# Side chains at the interface of a nanobody and a heme NO-binding protein

The target was a heme NO-binding domain-containing protein from Pseudomonadota: MKGIIFVELLHFMDEQLGEAGTEQVIDRAALSHDAAFTGVGNYPSQDAEALVTAGSELTGIETGALCEAFGRFLLLQFEKKYPHLLRHYHCARDLLDHVGSHIHEEVKAIHPGATPPDVTTEECEDGYRVVYRSHRHFAHIACGLIQQCLAFYGEDSQVEWEPGSTPQHASFVIRSSIFEENA

The starting binder was a 122-residue nanobody: QVQLVESGGGMVQPGGSLRLSCAASGFTFSQYFMSWVRRAPGKGPEWVSTISTNGGSTYYADSVKGRFTISRDNAKNTLYLQMNSLKPEDTALYYCARTGLPGPYSVGNRYWGQGTQVTVSS

Predicted structure:
């Protein structure tokens, strides 16, 4: 897993718990190193799972809810760093379509054998579906990214997990609340 | 600069009602979860309620569930707390907070107002 994700995870913990709280999370996670992550490094996904589990134990928040909040945080960080990219799209669906395609092209060109997350959109009767597929157990992070993406574009849509979703393969149905107003 | 200004506190008898407001400025209000937190005399902070960016999800501490209602108006950059069936144990200084998480975790951060006093006494 890329070191930049760990750098952002610790930054998220600092924002939520303060520096002292983050130190308690790191101590509780009992990593095999001192959590000196670099953005260019690669680290086992078990380190992320350990940090999230430690945060859950310290705060009483379920790991899924922590991951969703982290996903929302990641989009806010991306907006701060690259505001022009977000303003290029007209709605959340356009961004979600493009992110899946762009990630595949760049990763495939640089790291032939890497398996980046597959994020696709599909039409459905009440809106659209976002399908997340990865070897990593981070569908809740994807859910949070989608939620914050909707918030950024001012969309009042609801995100629902379809039955049978797993942390590695999840389907999210995005439904507009427009159909619920004075029909 | 992030600014949060609470209002609407006061004195009320048990069983009474109050509506708190929080005016937000200096950030994109509609992009953040917002919370109410209270601090009773001689106690540490206690999380009360959280609302999602569009108001689609709301969360309440067990002690206030069914009596308090959190809401927001994103066009007015304002957070609200409707408090009904007030009890003496609801007496506290009430703060509005910008948060990234629902539930009782606001120990380490950060963006709080100055608070508005709610006093419930006979």
């Amino acid at each position: 897993m890329k070191g930049i994700i760990f750098v952002e995870l610790l930054h998220f913990m600092d924002e939520q718990l303060g520096e002292a709280g983050t130190e308690q999370v790191i101590d509780r996670a009992a990593l095999s190193h001192d959590a000196a992550f670099t953005g260019v490094g690669n680290y086992p996904s078990q380190d992320a799972e350990a940090l999230v589990t430690a945060g859950s134990e310290l705060t009483g928040i379920e790991t899924g809810a922590l991951c969703e909040a982290f996903g929302r945080f990641l989009l806010l960080q991306f907006e701060k760093k690259y505001p022009h990219l977000l303003r290029h799209y007209h709605c959340a669906r356009d961004l979600l379509d493009h992110v899946g395609s762009h990630i595949h092209e760049e990763v495939k060109a640089i790291h032939p054998g890497a398996t980046p997350p597959d994020v696709t959109t599909e039409e459905c009767e009440d809106g659209y579906r976002v399908v997340y597929r990865s070897h990593r157990h981070f569908a809740h992070i994807a859910c949070g990214l989608i939620q914050q993406c909707l918030a950024f574009y001012g969309e009042d849509s609801q995100v629902e997990w379809e039955p049978g979703s797993t942390p590695q393969h999840a389907s999210f149905v995005i439904r507009s609340s427009i159909f619920e107003e004075n029909a | 600069q992030v600014q949060l200004v609470e209002s609407g506190g006061g004195m009320v008898q048990p069983g009474g009602s109050l509506r708190l407001s929080c005016a937000a400025s200096g950030f994109t209000f509609s992009q953040y979860f917002m919370s109410w937190v209270r601090r009773a005399p001689g106690k540490g902070p206690e999380w009360v309620s959280t609302i999602s960016t569009n108001g689609g999800s709301t969360y309440y501490a067990d002690s206030v569930k069914g009596r308090f209602t959190i809401s927001r108006d994103n066009a007015k950059n304002t957070l609200y707390l409707q408090m009904n069936s007030l009890k003496p144990e609801d007496t506290a200084l009430y703060y509005c907070a910008r948060t990234g998480l629902p539930g009782p975790y606001s120990v380490g951060n950060r963006y709080w107002g100055q608070g508005t006093q709610v006093t419930v006494s006979s």

The site was mostly helical, with nonpolar target residues such as L66, A69, L76, A151 and F152 set among Q16, R72 and Q148. From the binder's CDR1, Q31 lay against target F152 and hydrogen-bonded through its backbone to Q148, while Y32 met target L76 and F33 met target R72. CDR2 placed T53 on target A151, and CDR3 engaged through G100, L101 and Y105. Numbering is sequential along each chain and follows no antibody scheme.

All complexes were modelled, and all binding outcomes were predicted from them rather than measured.

## Variant 1: L101→F

The binder was altered by L101→F in CDR3, and its predicted grip loosened. Leucine had nestled among target Q16, I61, L66 and A69, whereas the phenylalanine variant could not be placed reliably. A rigid ring may have suited that niche less well than a branched aliphatic chain.

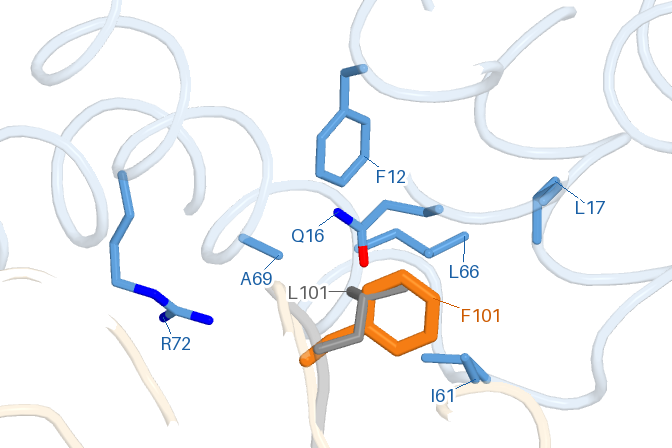
L101→F near target Q16, I61, L66 and A69, with the old side chain gray, the new one orange and target residues blue. In every panel, a dashed line is a polar contact in that particular model; only those that persist from model to model count as bonds in the text.

## Variant 2: N54→H

Against the running best, still the starting design, N54→H in CDR2 likely lost on binding. Asparagine had only grazed target D156, S157 and Q158, and the variant's docking was uncertain, so the contacts did not explain the loss.

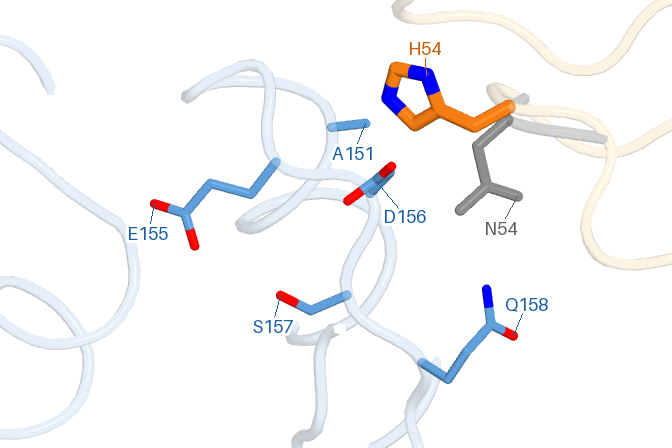
N54→H beside target D156, S157 and Q158.

## Variant 3: Q31→Y

The Q31→Y variant's predicted affinity increased, making it the running best. Tyrosine kept the backbone hydrogen bond to target Q148 and the contact with F152, and also reached L76 and A151. Its ring probably covered this nonpolar patch better than glutamine's amide had.

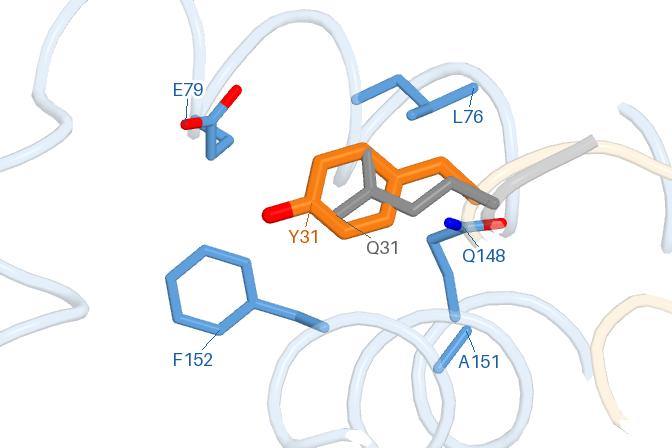
Q31→Y with target L76, Q148, A151 and F152.

## Variant 4: Y31→W and L101→D

Pairing Y31→W with L101→D was predicted to be strongly destabilizing for binding. The original residues had covered the patches around target F152 and L66, respectively, and no dependable complex emerged without them. Burying a carboxylate could have been costly, as could fitting an indole, but the effects could not be separated.

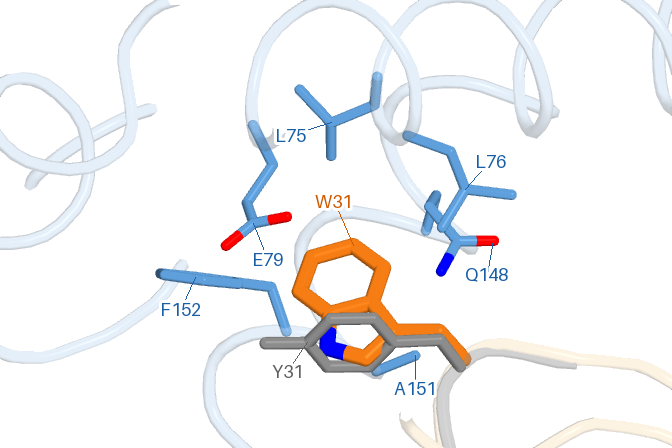
Y31→W overlaid on the earlier design's pose, near target L76, Q148, A151 and F152.

## Variant 5: L101→Y

The mutation L101→Y greatly loosened the modelled grip. Leucine's fit against target Q16, I61, L66 and A69 gave way to an uncertain binding mode. As with phenylalanine, the ring may have been too bulky, now with a hydroxyl to satisfy as well.

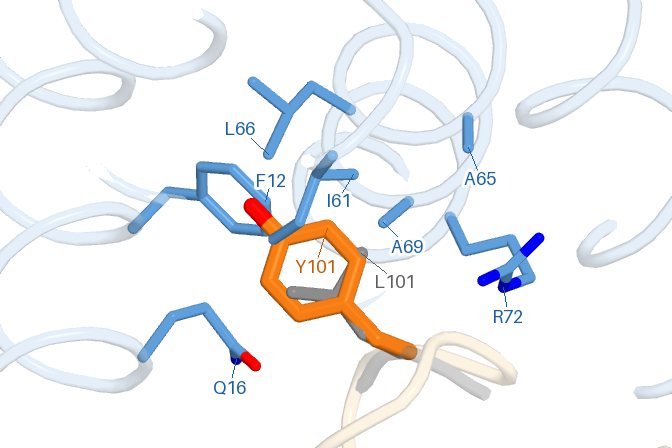
L101→Y overlaid on the earlier design's pose, among target Q16, I61, L66 and A69.

## Variant 6: Y31→G

Y31→G likely lost to the running best by a wide margin. It removed the ring that had covered target L76, A151 and F152, and the binder's placement became unreliable. Lost packing and a more flexible CDR1 were both plausible causes.

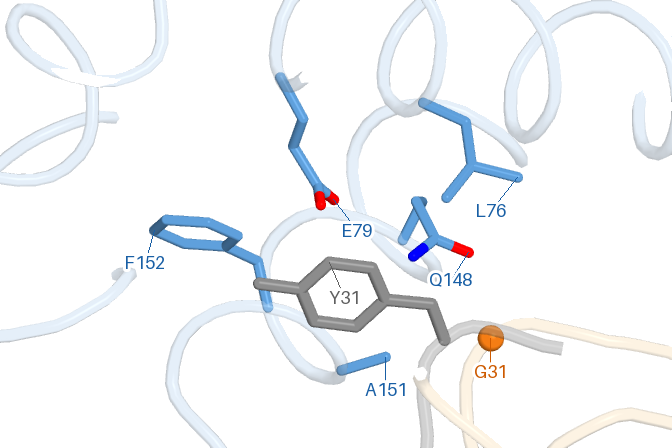
Y31→G beside target L76, A151 and F152.

## Variant 7: F33→V

The F33→V variant's computed affinity fell sharply. Phenylalanine had rested on target R72, and with valine no convincing arrangement was found. An aromatic face can stack on arginine's guanidinium group, an interaction that a short aliphatic chain presumably could not replace.

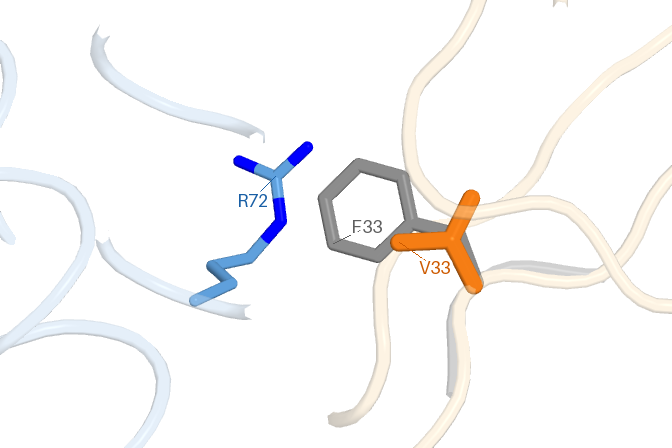
F33→V overlaid on the earlier design's pose, next to target R72.

## Variant 8: Y105→F

For Y105→F in CDR3, the predicted effect on binding was destabilizing. In the running best, tyrosine leaned on target I61, while phenylalanine touched L17 and T59 too. The wider contact did not account for the loss, and no hydrogen bond to the target explained the hydroxyl's apparent value.

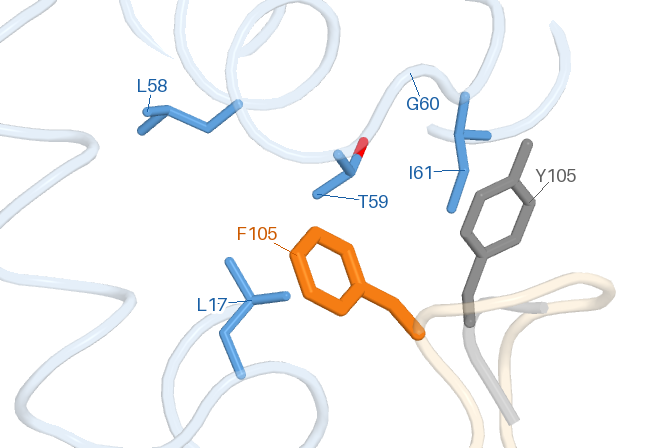
Y105→F with target L17, T59 and I61.

## Variant 9: G56→P

Introducing G56→P into CDR2 weakened the predicted hold. Both residues merely brushed target Q158, so the contacts offered no reason. Proline may have restricted a backbone conformation that glycine allowed.

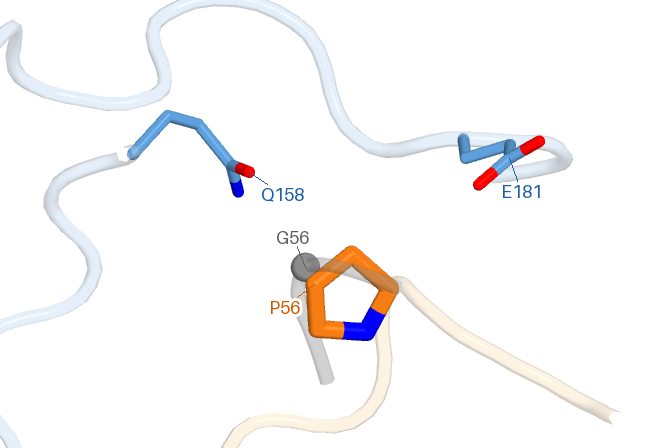
G56→P near target Q158.

## Variant 10: R110→L

Against the running best, R110→L in CDR3 likely tied on binding and was not kept. Arginine had made glancing contact with target E15, and leucine found no lasting partner. Any attraction between the opposite charges apparently contributed little.

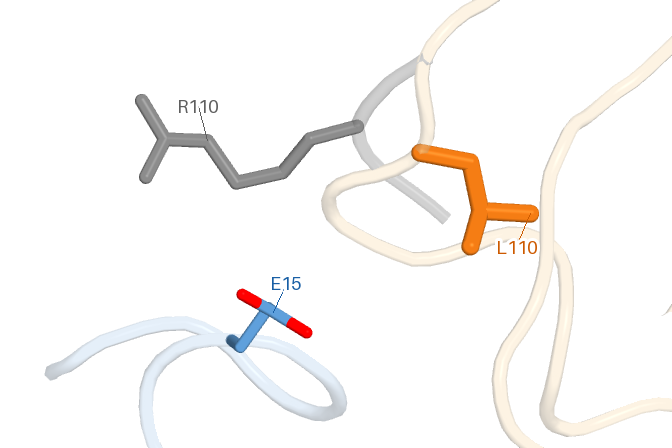
R110→L near target E15.

## Variant 11: N54→R and N109→H

With N54→R and N109→H together, expected affinity dropped steeply. Binder N54 had skimmed target E155 through Q158, and binder N109, in CDR3, had skimmed target Q16. The variant had no trustworthy placement, and such light contacts did not reveal which mutation was responsible.

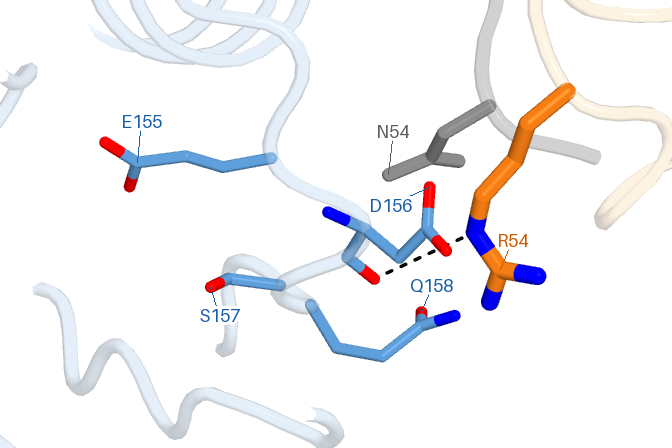
N54→R beside target E155, D156, S157 and Q158.

## Variant 12: N54→Y

N54→Y was computed to be neutral for binding, and asparagine stayed. Tyrosine settled against target A151, G154 and D156, where asparagine had only skirted E155 through Q158. The added packing brought no clear gain, but its tolerance argued against size alone as the trouble with histidine.

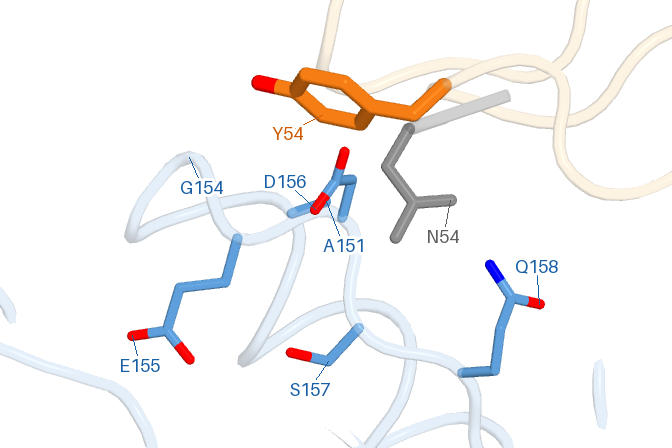
N54→Y with target A151, G154 and D156.

## Variant 13: S30→R

The binder was altered by S30→R in CDR1, which tightened its predicted grip and joined Y31 in the running best. Serine had scarcely reached target A151, whereas arginine hydrogen-bonded to the backbone of A151 and F152. These residues lay at the end of a helix, where free carbonyls would probably welcome a long, positively charged donor.

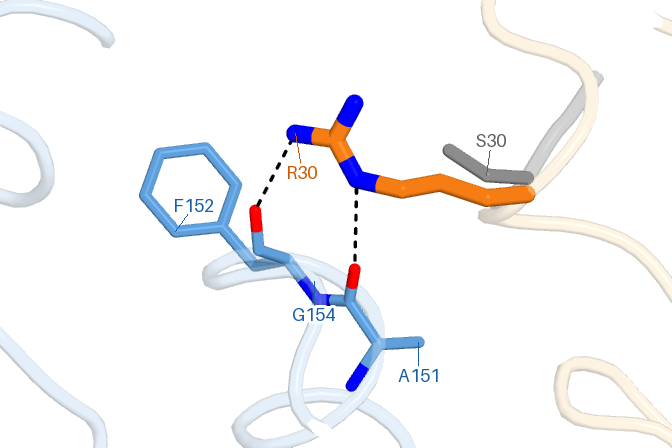
S30→R with target A151, F152 and G154.

## Variant 14: Y31→A

Against the new running best, Y31→A likely lost heavily on binding. Alanine preserved the backbone hydrogen bond to target Q148 but gave up the packing on L76, A151 and F152. A hydrogen bond that binder N54 made to the target S157 backbone in the running best also vanished. Together with the glycine result, this suggested that much of the position's value lay in its side chain.

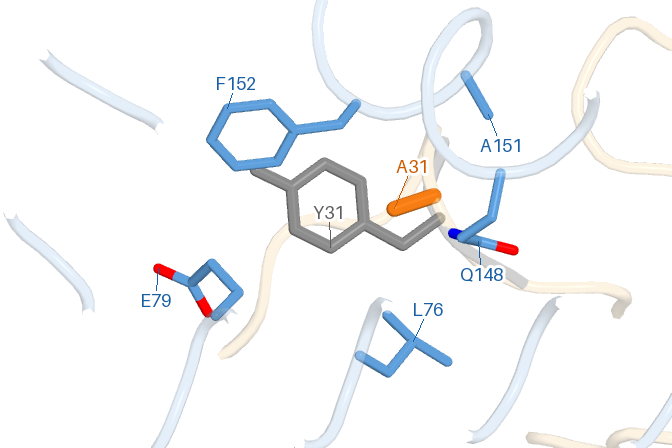
Y31→A beside target L76, Q148, A151 and F152.

## Variant 15: G56→S and L101→N

The variant carrying G56→S and L101→N showed a large decrease in predicted affinity. Glycine had been marginal at target Q158, leucine had pressed against Q16, L66 and A69, and the new complex was poorly defined. A polar amide in leucine's largely nonpolar niche was the likelier cause, although neither mutation was tested alone.

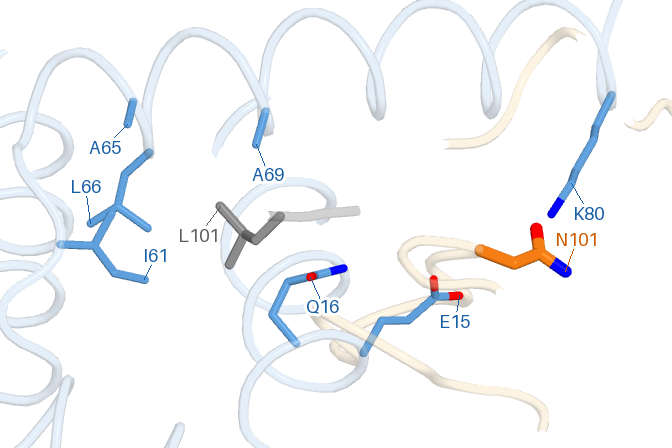
L101→N overlaid on the earlier design's pose, near target Q16, L66 and A69.

## Variant 16: G100→L and V107→G

The CDR3 pair G100→L and V107→G was predicted to be strongly stabilizing for binding, and both were kept. Leucine retained glycine's backbone hydrogen bond to target R72, added one to Q16, and packed against Q16, F73 and L76. Binder V107 had lacked a stable contact, and its replacement lightly touched target L17.

The rest of the loop seemed to resettle. Binder T99 gained a hydrogen bond to target Q16, and P102 met target I61. Binder Y105 traded target I61 for L17, while L101 left target A69. Leucine may have filled vacant nonpolar space while glycine let the loop adjust, but the credit belonged to the pair.

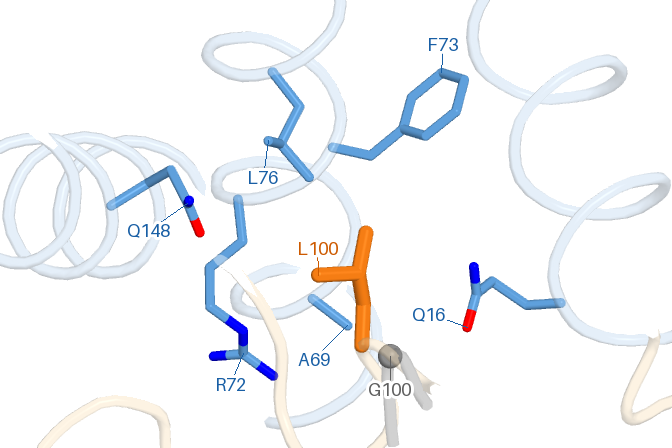
G100→L with target Q16, R72, F73 and L76.

## What this target wants from a binder

The best design overall carried S30→R, Q31→Y, G100→L and V107→G, had a confidently modelled interface, and was predicted to bind far better than the start: QVQLVESGGGMVQPGGSLRLSCAASGFTFRYYFMSWVRRAPGKGPEWVSTISTNGGSTYYADSVKGRFTISRDNAKNTLYLQMNSLKPEDTALYYCARTLLPGPYSGGNRYWGQGTQVTVSS

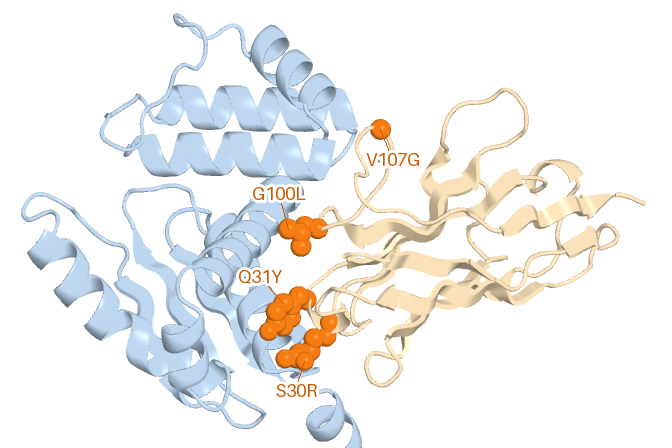
The whole final complex, with the target pale blue, the binder pale orange and side chains that differ from the start as orange spheres.

The predictions favored an interface carried by CDR1 and CDR3. In CDR1, that meant a long hydrogen-bond donor at 30 for the target backbone at A151 and F152, tyrosine at 31 over target L76, A151 and F152, and an aromatic ring at 33 against target R72. In CDR3, they favored leucine at 101, finally lodged against target F12, Q16 and I61, and tyrosine over phenylalanine at 105. Leucine at 100, reaching target F73 and L76, was favored in company with glycine at 107.

They disfavored small side chains at binder positions 31 and 33, aromatics at 101, histidine at 54 and proline at 56. Polar residues at 101 also looked risky, though they appeared only in double mutants. At the rim, tyrosine at 54 and leucine at 110 were tolerated without predicted benefit, so added contact alone was not a sufficient reason to prefer a design.